Designing a nanobody against a sigma-70 ECF-like domain

The starting design was a 123-residue nanobody (VHH), modelled against a mostly helical patch of an RNA polymerase sigma-70 ECF-like HTH domain-containing protein from Planctomyces sp. SH-PL14. Every structure here, and every gain, loss or tie, was computed rather than measured.

Target: MSGLPDDYEARLAVLEDPTLKRVAILGLEGLDVIDIAGILGVTQVYVRRRLQIIRLIWAEKWSPPDFGQPDGLPR

Starting binder: QVQLQESGGGLVQAGGSLRLTCALSERISDDDVLGWFRQPPGKEREFVASLLVSDGSTHYTDSVKGRFTISRDNAENTLYLQMNSLKTEDTAVYYCAALVLRGTPGVPDSLYWGQGTQVTVSS

Structure prediction before any mutation:
């Protein structure tokens, strides 16, 4: 799993909601919002909403992300 | 710096309701995320609910769906958590949180917390 955060498994484990987990997996694989939306059959807004929720959940347990230093997820 | 202060916690019987309030000291920008977390006795703090400032959309952990409602007022300075049909498993210290996105490369986003308010649900 190249380019992934050191705590990849722990980050996915705290995302109980499968809709959050699916977005996080695809984002960590390097896909952007447009590609994630296409793969999941949802809107880009749906994906951006999940990314914001994921970031809040991860910020509680780990450091808040840098806007230019990604947590591995698209903005 | 954003200061958050929770109120509204207390002791309630199972099946009851409580409304938590979180006062924010500053206005929140459209890119920010508001939320509630809780820490049950002897357990790690866990996500409860989030509200996106940009469009008001909400998200809930499965155990509270249909029972809890997160909302904010039009001034965007106050966040609420309406808790209905409370269960003993909902006993926890509840924290409000604000993730403030900085939008500047090299500047970490900031996560702000309230001090917490105790909710105790007795059977």
């Amino acid at each position: 799993m190249s380019g992934l955060p050191d705590d990849y498994e722990a980050r996915l484990a705290v995302l109980e909601d499968p809709t959050l987990k699916r977005v996080a997996i695809l984002g960590l694989e390097g896909l952007d919002v447009i590609d994630i939306a296409g793969i999941l059959g949802v809107t880009q807004v749906y994906v951006r909403r999940r990314l914001q929720i994921i970031r809040l959940i991860w910020a509680e347990k780990w450091s808040p992300p840098d806007f230019g230093q990604p947590d591995g997820l698209p903005r | 710096q954003v200061q958050l202060q929770e109120s509204g916690g207390g002791l309630v019987q199972a099946g009851g309701s409580l409304r938590l309030t979180c006062a924010l000291s500053e206005r929140i920008s459209d890119d920010d995320v508001l939320g509630w977390f809780r820490q049950p006795p002897g357990k790690e703090r866990e996500f409860v609910a989030s509200l996106l400032v940009s469009d008001g959309s909400t998200h809930y952990t499965d155990s509270v769906k249909g029972r809890f409602t997160i909302s904010r007022d039009n001034a965007e300075n106050t966040l609420y958590l309406q808790m209905n049909s409370l269960k003993t498993e909902d006993t926890a210290v509840y924290y409000c949180a604000a993730l403030v996105l900085r939008g500047t490369p090299g500047v970490p986003d900031s996560l702000y917390w309230g001090q917490g308010t105790q909710v105790t649900v007795s059977s």

Numbering runs sequentially along each chain, not by an antibody scheme. The binder's framework lay against a target helix: F37 on L56 and E60, F47 on I57 and W113 on E60, with salt bridges from E44 to K61 and R45 to E60. In CDR1, V33 covered target Q52 and L56. CDR2 surrounded target R49 with L52, D55 and S57, while H59 reached target D17, L20 and I53. In CDR3, L99 and L111 met the helix, and P105 and D109 met the target's C-terminal loop.

Each trial made substitutions in the parent, the best design up to then, and was compared with it. Substitutions always refer to binder residues.

In trial 1, with L34F+L101M+L111Y in place, the binder was predicted to fall far short of the parent. Position 34 still only grazed target L56, M101 reached target Q52, and Y111 extended leucine's contact with target A59 to L56. Binder D109, however, lost its backbone hydrogen bond to target P65. The bulkier ring may have displaced CDR3.

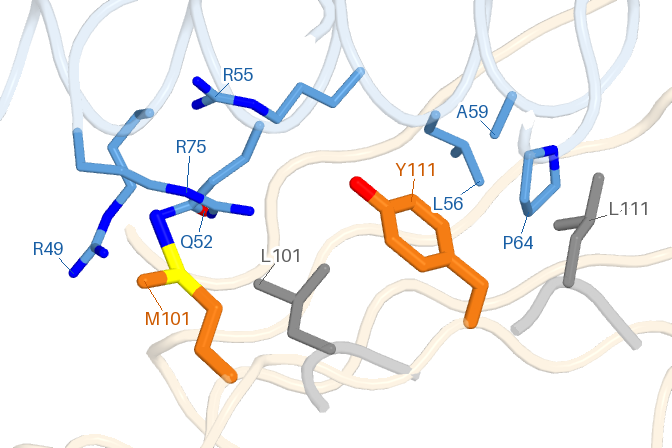
L111Y and L101M near target Q52, L56 and A59, with old side chains gray, new ones orange and target residues blue. These views use one predicted model apiece and draw its polar contacts as dashes; the discussion ignores those that don't recur across predictions.

Trial 2, D31T+H59R+V107H, gave what was likely a poorer binder by prediction. Binder H59 had hydrogen-bonded to target D17 and packed against L20 and I53, whereas R59 lay on target G41 in a different pose. Positions 31 and 107 lost their faint contacts. A long arginine may have been a poor replacement for the compact ring, despite the acidic neighbour.

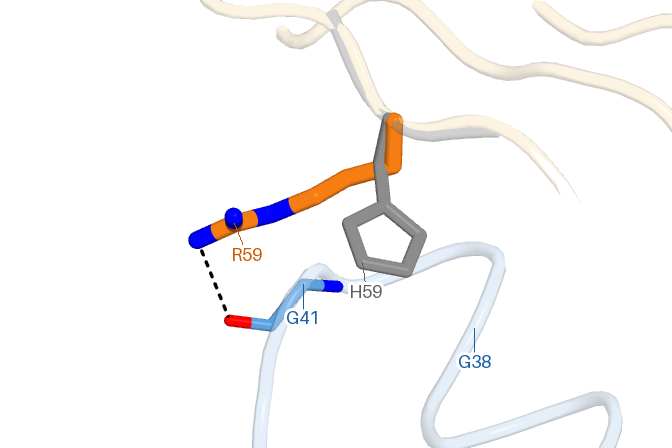
H59R near target G38 and G41, with the old binder laid onto the new pose.

In trial 3, predicted binding after S54I+G106S+P108H was stronger. Binder S54 had only brushed target Q52, but I54 packed against R49, plausibly using the hydrocarbon stem of that arginine. Neither S106 nor H108 held a steady contact, and binder D109 lost its backbone bond to target P65, so that bond was evidently dispensable. This variant became the parent.

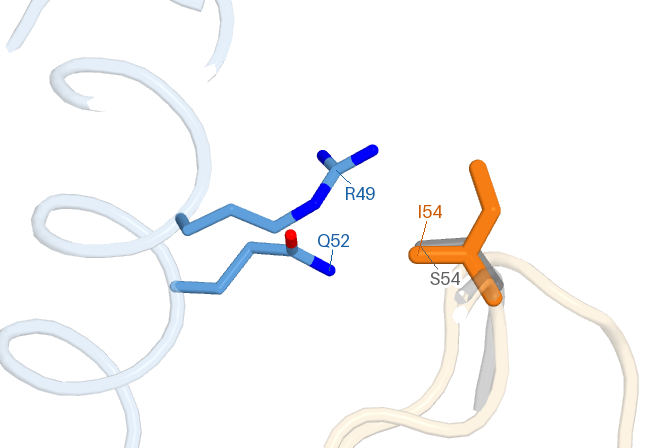
S54I beside target R49 and Q52.

Trial 4 produced the I54H+D109Y+L111V variant, which was computed to bind much worse. H54 gave up the packing on target R49. Y109 settled on target R55 and P64, where aspartate had only skimmed P64, and V111 stayed on A59. Binder V107 and H108 also gained contacts, a reminder that added contact need not improve a design.

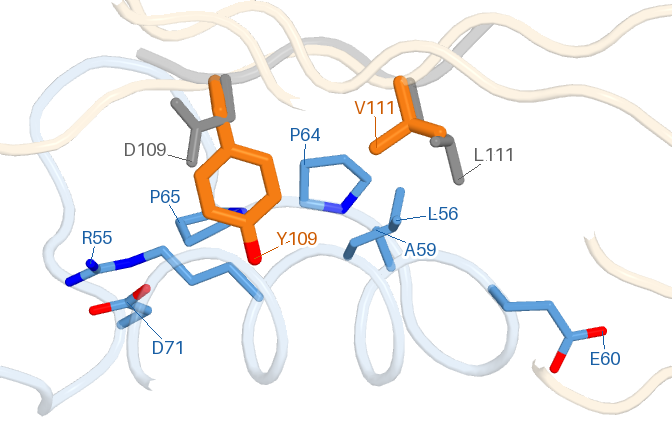
L111V and D109Y near target R55, A59 and P64.

The D31L+V33S+L111K variant of trial 5 probably bound far worse, according to the prediction. It had no reliable pose, so only the old contacts offered clues. Binder V33 had covered target Q52 and L56, and L111 had rested on A59. A hydroxyl and a charged amine would both be costly to bury against such nonpolar surface.

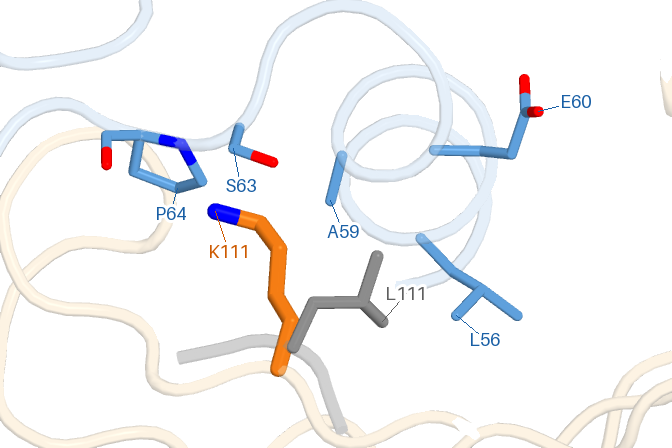
L111K near target L56, A59 and E60, with the variant laid onto the parent's pose.

With V33T+L52G+S57Q in trial 6, the binder was expected to underperform the parent badly. T33 kept valine's contacts, and Q57 gained packing and a hydrogen bond at target R49. G52, however, barely reached target Q52, where leucine had covered both R49 and Q52. The new polar bond apparently could not make up for the missing side chain.

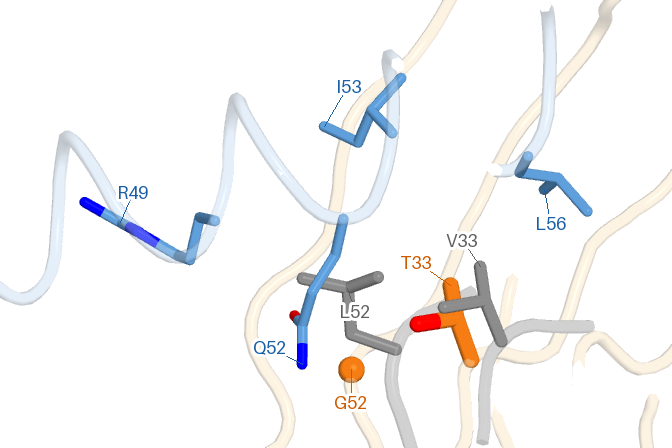
V33T and L52G near target R49, Q52 and L56.

Trial 7, G35N+D55N, yielded a much poorer predicted binder. Binder D55 had formed a salt bridge with target R49, while neutral N55 held no steady contact. The pose changed, leaving position 35 grazing target I39 instead of L56. Either the lost charge or the added bulk at the glycine could have been responsible.

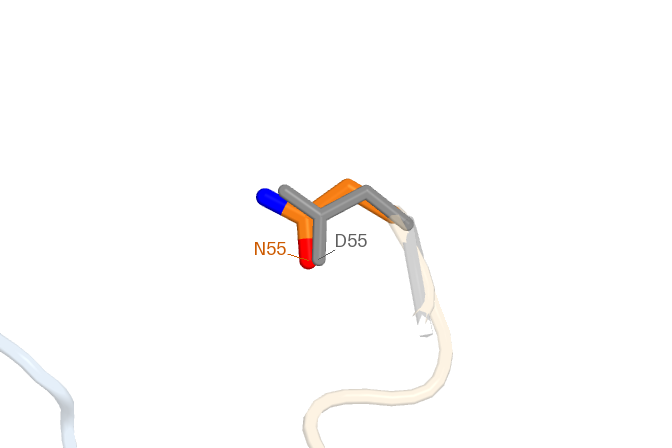
D55N, with the old binder laid onto the new pose and no target residue close enough to be drawn.

In trial 8, modelled binding after V33S+S50F+H59W was far weaker, and no dependable pose emerged. Binder S50 had sat just within reach of target I53 and L56, with H59 also against I53. Larger rings may have crowded this spot, while serine again took away the nonpolar side chain at 33.

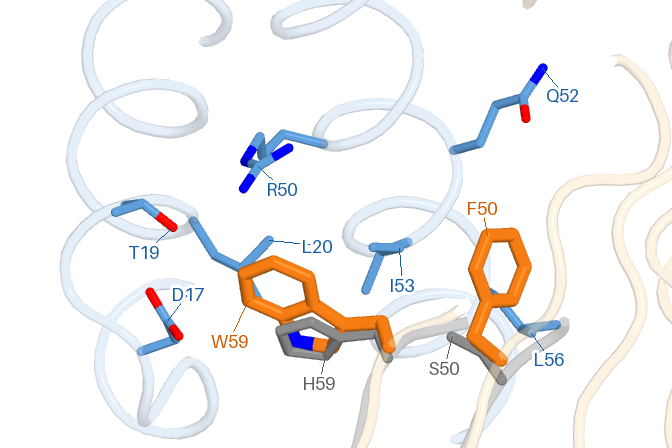
H59W and S50F near target D17, L20, I53 and L56.

Trial 9 made the I28M+I54S+S106R variant, which was predicted to bind about as well as the parent. Positions 28 and 106 remained without steady contacts. S54 let go of target R49, and binder S57 took up packing there as D55's packing lapsed. Isoleucine at 54 was thus not essential in this combination, but the parent was kept.

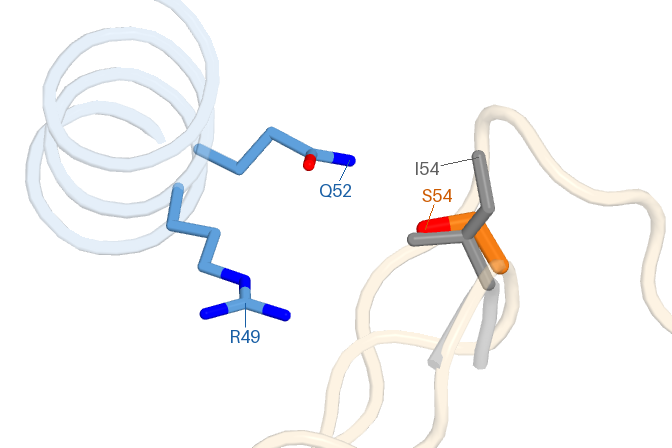
I54S beside target R49 and Q52.

The S50L+I54L variant of trial 10 was computed to bind much worse and had no trustworthy pose. Leucine at 54 altered the shape that had rested on target R49, while leucine at 50 added bulk beside target I53 and L56. As in trial 8, crowding at 50 was a plausible cause.

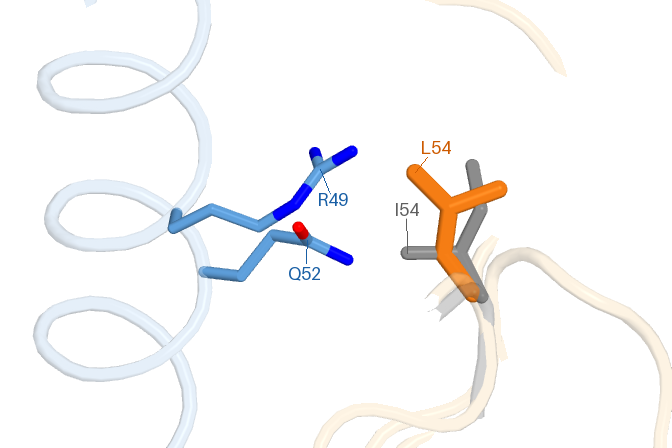
I54L near target R49 and Q52, with the variant laid onto the parent's pose.

With T104Y+V107I in trial 11, the binder outperformed the parent in the prediction. Position 104 had no steady contact before or after, but I107 reached target R75, which valine had not held. Its extra carbon may have helped it lie along the arginine. Binder H108 also gained packing on target F67, and binder D62 engaged target E16, although F37 on target E60 and D55 on R49 lost packing. Both substitutions were carried forward.

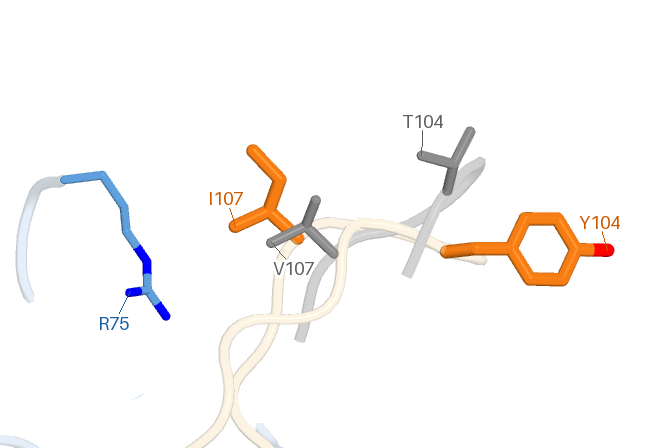
V107I and T104Y, shown with target R75.

Trial 12, L34Y+L52Q+H108L, was likely a far poorer binder, as modelled, and its pose could not be assigned with confidence. In the parent, L52 had packed on target R49, Q52 and I53, H108 had packed on D66 and F67, and L34 had scarcely met L56. Polar glutamine may have failed to replace leucine's hydrophobic packing.

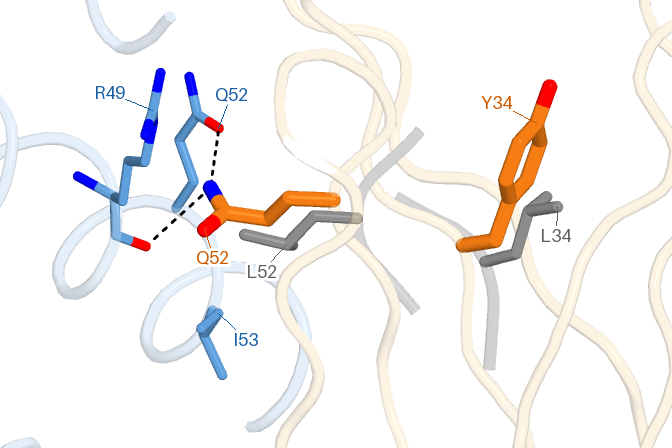
L52Q and L34Y near target R49, Q52 and I53.

In trial 13, expected binding after H59N+S110M+L111V was much weaker, with no reliable pose. Binder H59 had covered target D17, L20 and I53, and L111 had covered A59 and E60, while S110 only brushed D66. Smaller side chains at 59 and 111 may have left those surfaces underpacked.

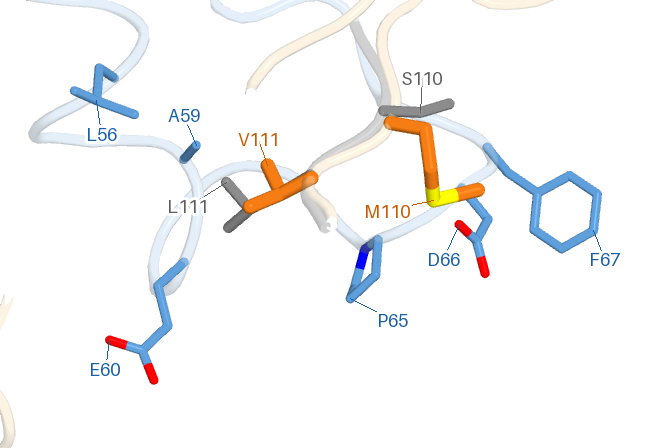
L111V and S110M near target A59, E60 and D66, with the variant laid onto the parent's pose.

Trial 14 gave the G35P+I54L+Y112V variant, predicted to bind far worse. Its placement was uncertain. Binder I54 had packed on target R49, but G35 had hardly touched L56 and Y112 had no steady contact. Proline restricts the backbone and removes its amide hydrogen, so the trouble may have lain in the nanobody's own fold.

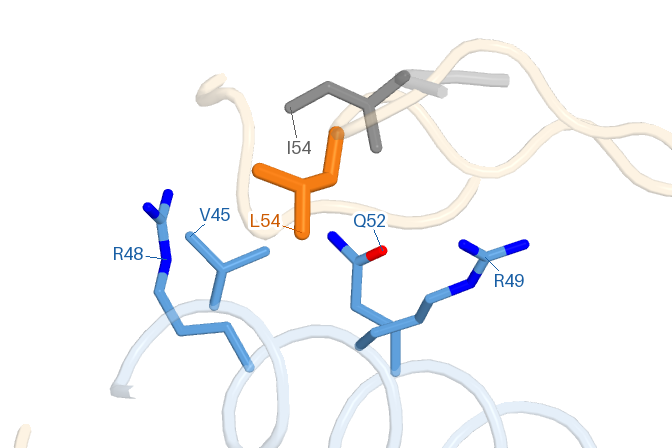
I54L near target R49 and Q52.

The I28A+R102Y+S110K variant of trial 15 probably bound better, by the computed estimate. None of the new side chains held a steady contact, and position 110 lost its light touch on target D66, so direct contacts did not explain the gain. Elsewhere, binder S106 hydrogen-bonded to the backbone of target G68, R45 bonded to K61 through the backbone, and F37 regained target E60 as L111 released it. This became the new parent.

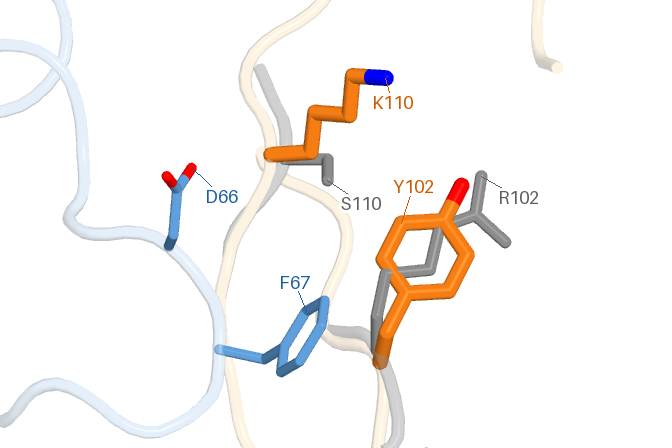
S110K and R102Y, shown with target D66 and F67.

With L52D+L99V+H108W in trial 16, the binder was predicted to trail the parent by a wide margin, and no convincing pose was found. Aspartate replaced the leucine packed on target R49 and Q52, valine shortened the one on R55 and L56, and tryptophan enlarged the ring on F67. Offering R49 an opposite charge did not rescue the combination.

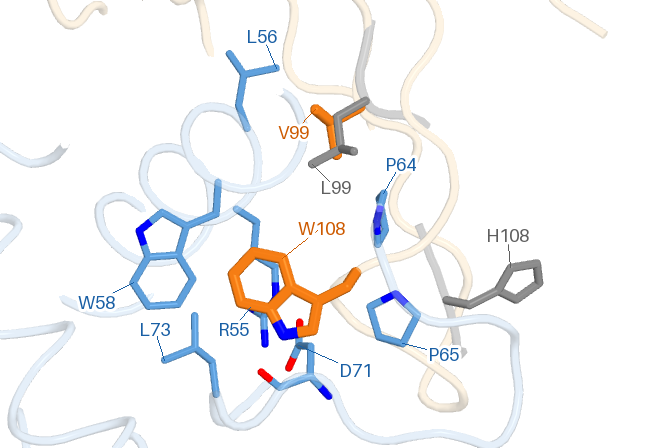
H108W and L99V near target R55, L56 and P65, with the variant laid onto the parent's pose.

Trial 17, S50G+L99I+P105S, gave a much poorer computed binder. Leucine at 99 had packed on target R55 and L56, whereas isoleucine only grazed R55 and A59, perhaps because it branches nearer the backbone. S105 lost proline's contact with target F67, and G50 barely met L56. The pose shifted, and binder F37, R45 and H59 lost contacts too.

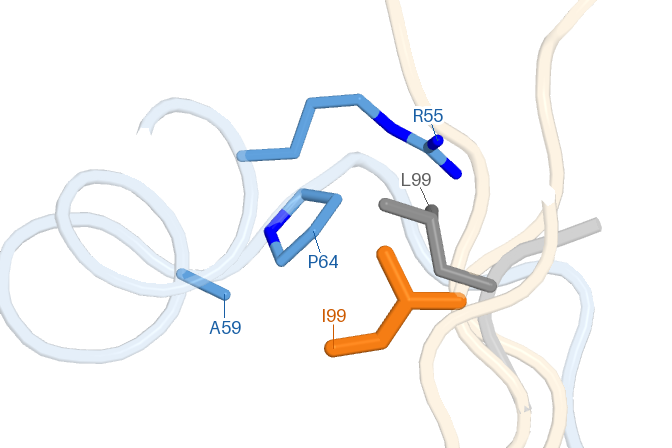
L99I near target R55, A59 and P64, with the old binder laid onto the new pose.

The best design was therefore that of trial 15, carrying I28A+S54I+R102Y+T104Y+G106S+V107I+P108H+S110K. It was predicted to bind far better than the start, with a confidently modelled interface.

Final binder: QVQLQESGGGLVQAGGSLRLTCALSERASDDDVLGWFRQPPGKEREFVASLLVIDGSTHYTDSVKGRFTISRDNAENTLYLQMNSLKTEDTAVYYCAALVLYGYPSIHDKLYWGQGTQVTVSS

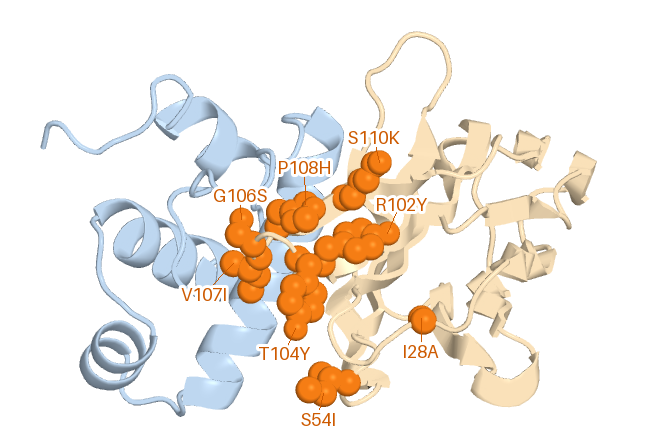
The whole final complex, with the target pale blue, the binder pale orange and side chains that differ from the start as orange spheres.

Because substitutions always came in groups, the lessons for single positions remained inferences. The predictions favored keeping nonpolar packing on the target helix: binder V33 on Q52 and L56, L52 on R49 and Q52, L99 on R55 and L56, and L111 on A59. They also favored binder H59 against target D17, L20 and I53, and acidic D55 beside target R49. The framework's aromatic F37, F47 and W113 and charged E44 and R45 contacted target L56 to K61, but were never varied.

The room for predicted improvement lay mainly around this core, especially in CDR3. There the best design placed the rings of P105 and H108 on target F67, the small polar S106 by G68, and aliphatic I107 and acidic D109 on R75. The predictions argued against replacing binder G35 or S50, and against making the core valine and leucines smaller, bulkier, differently branched or polar, even when the variant gained contacts elsewhere.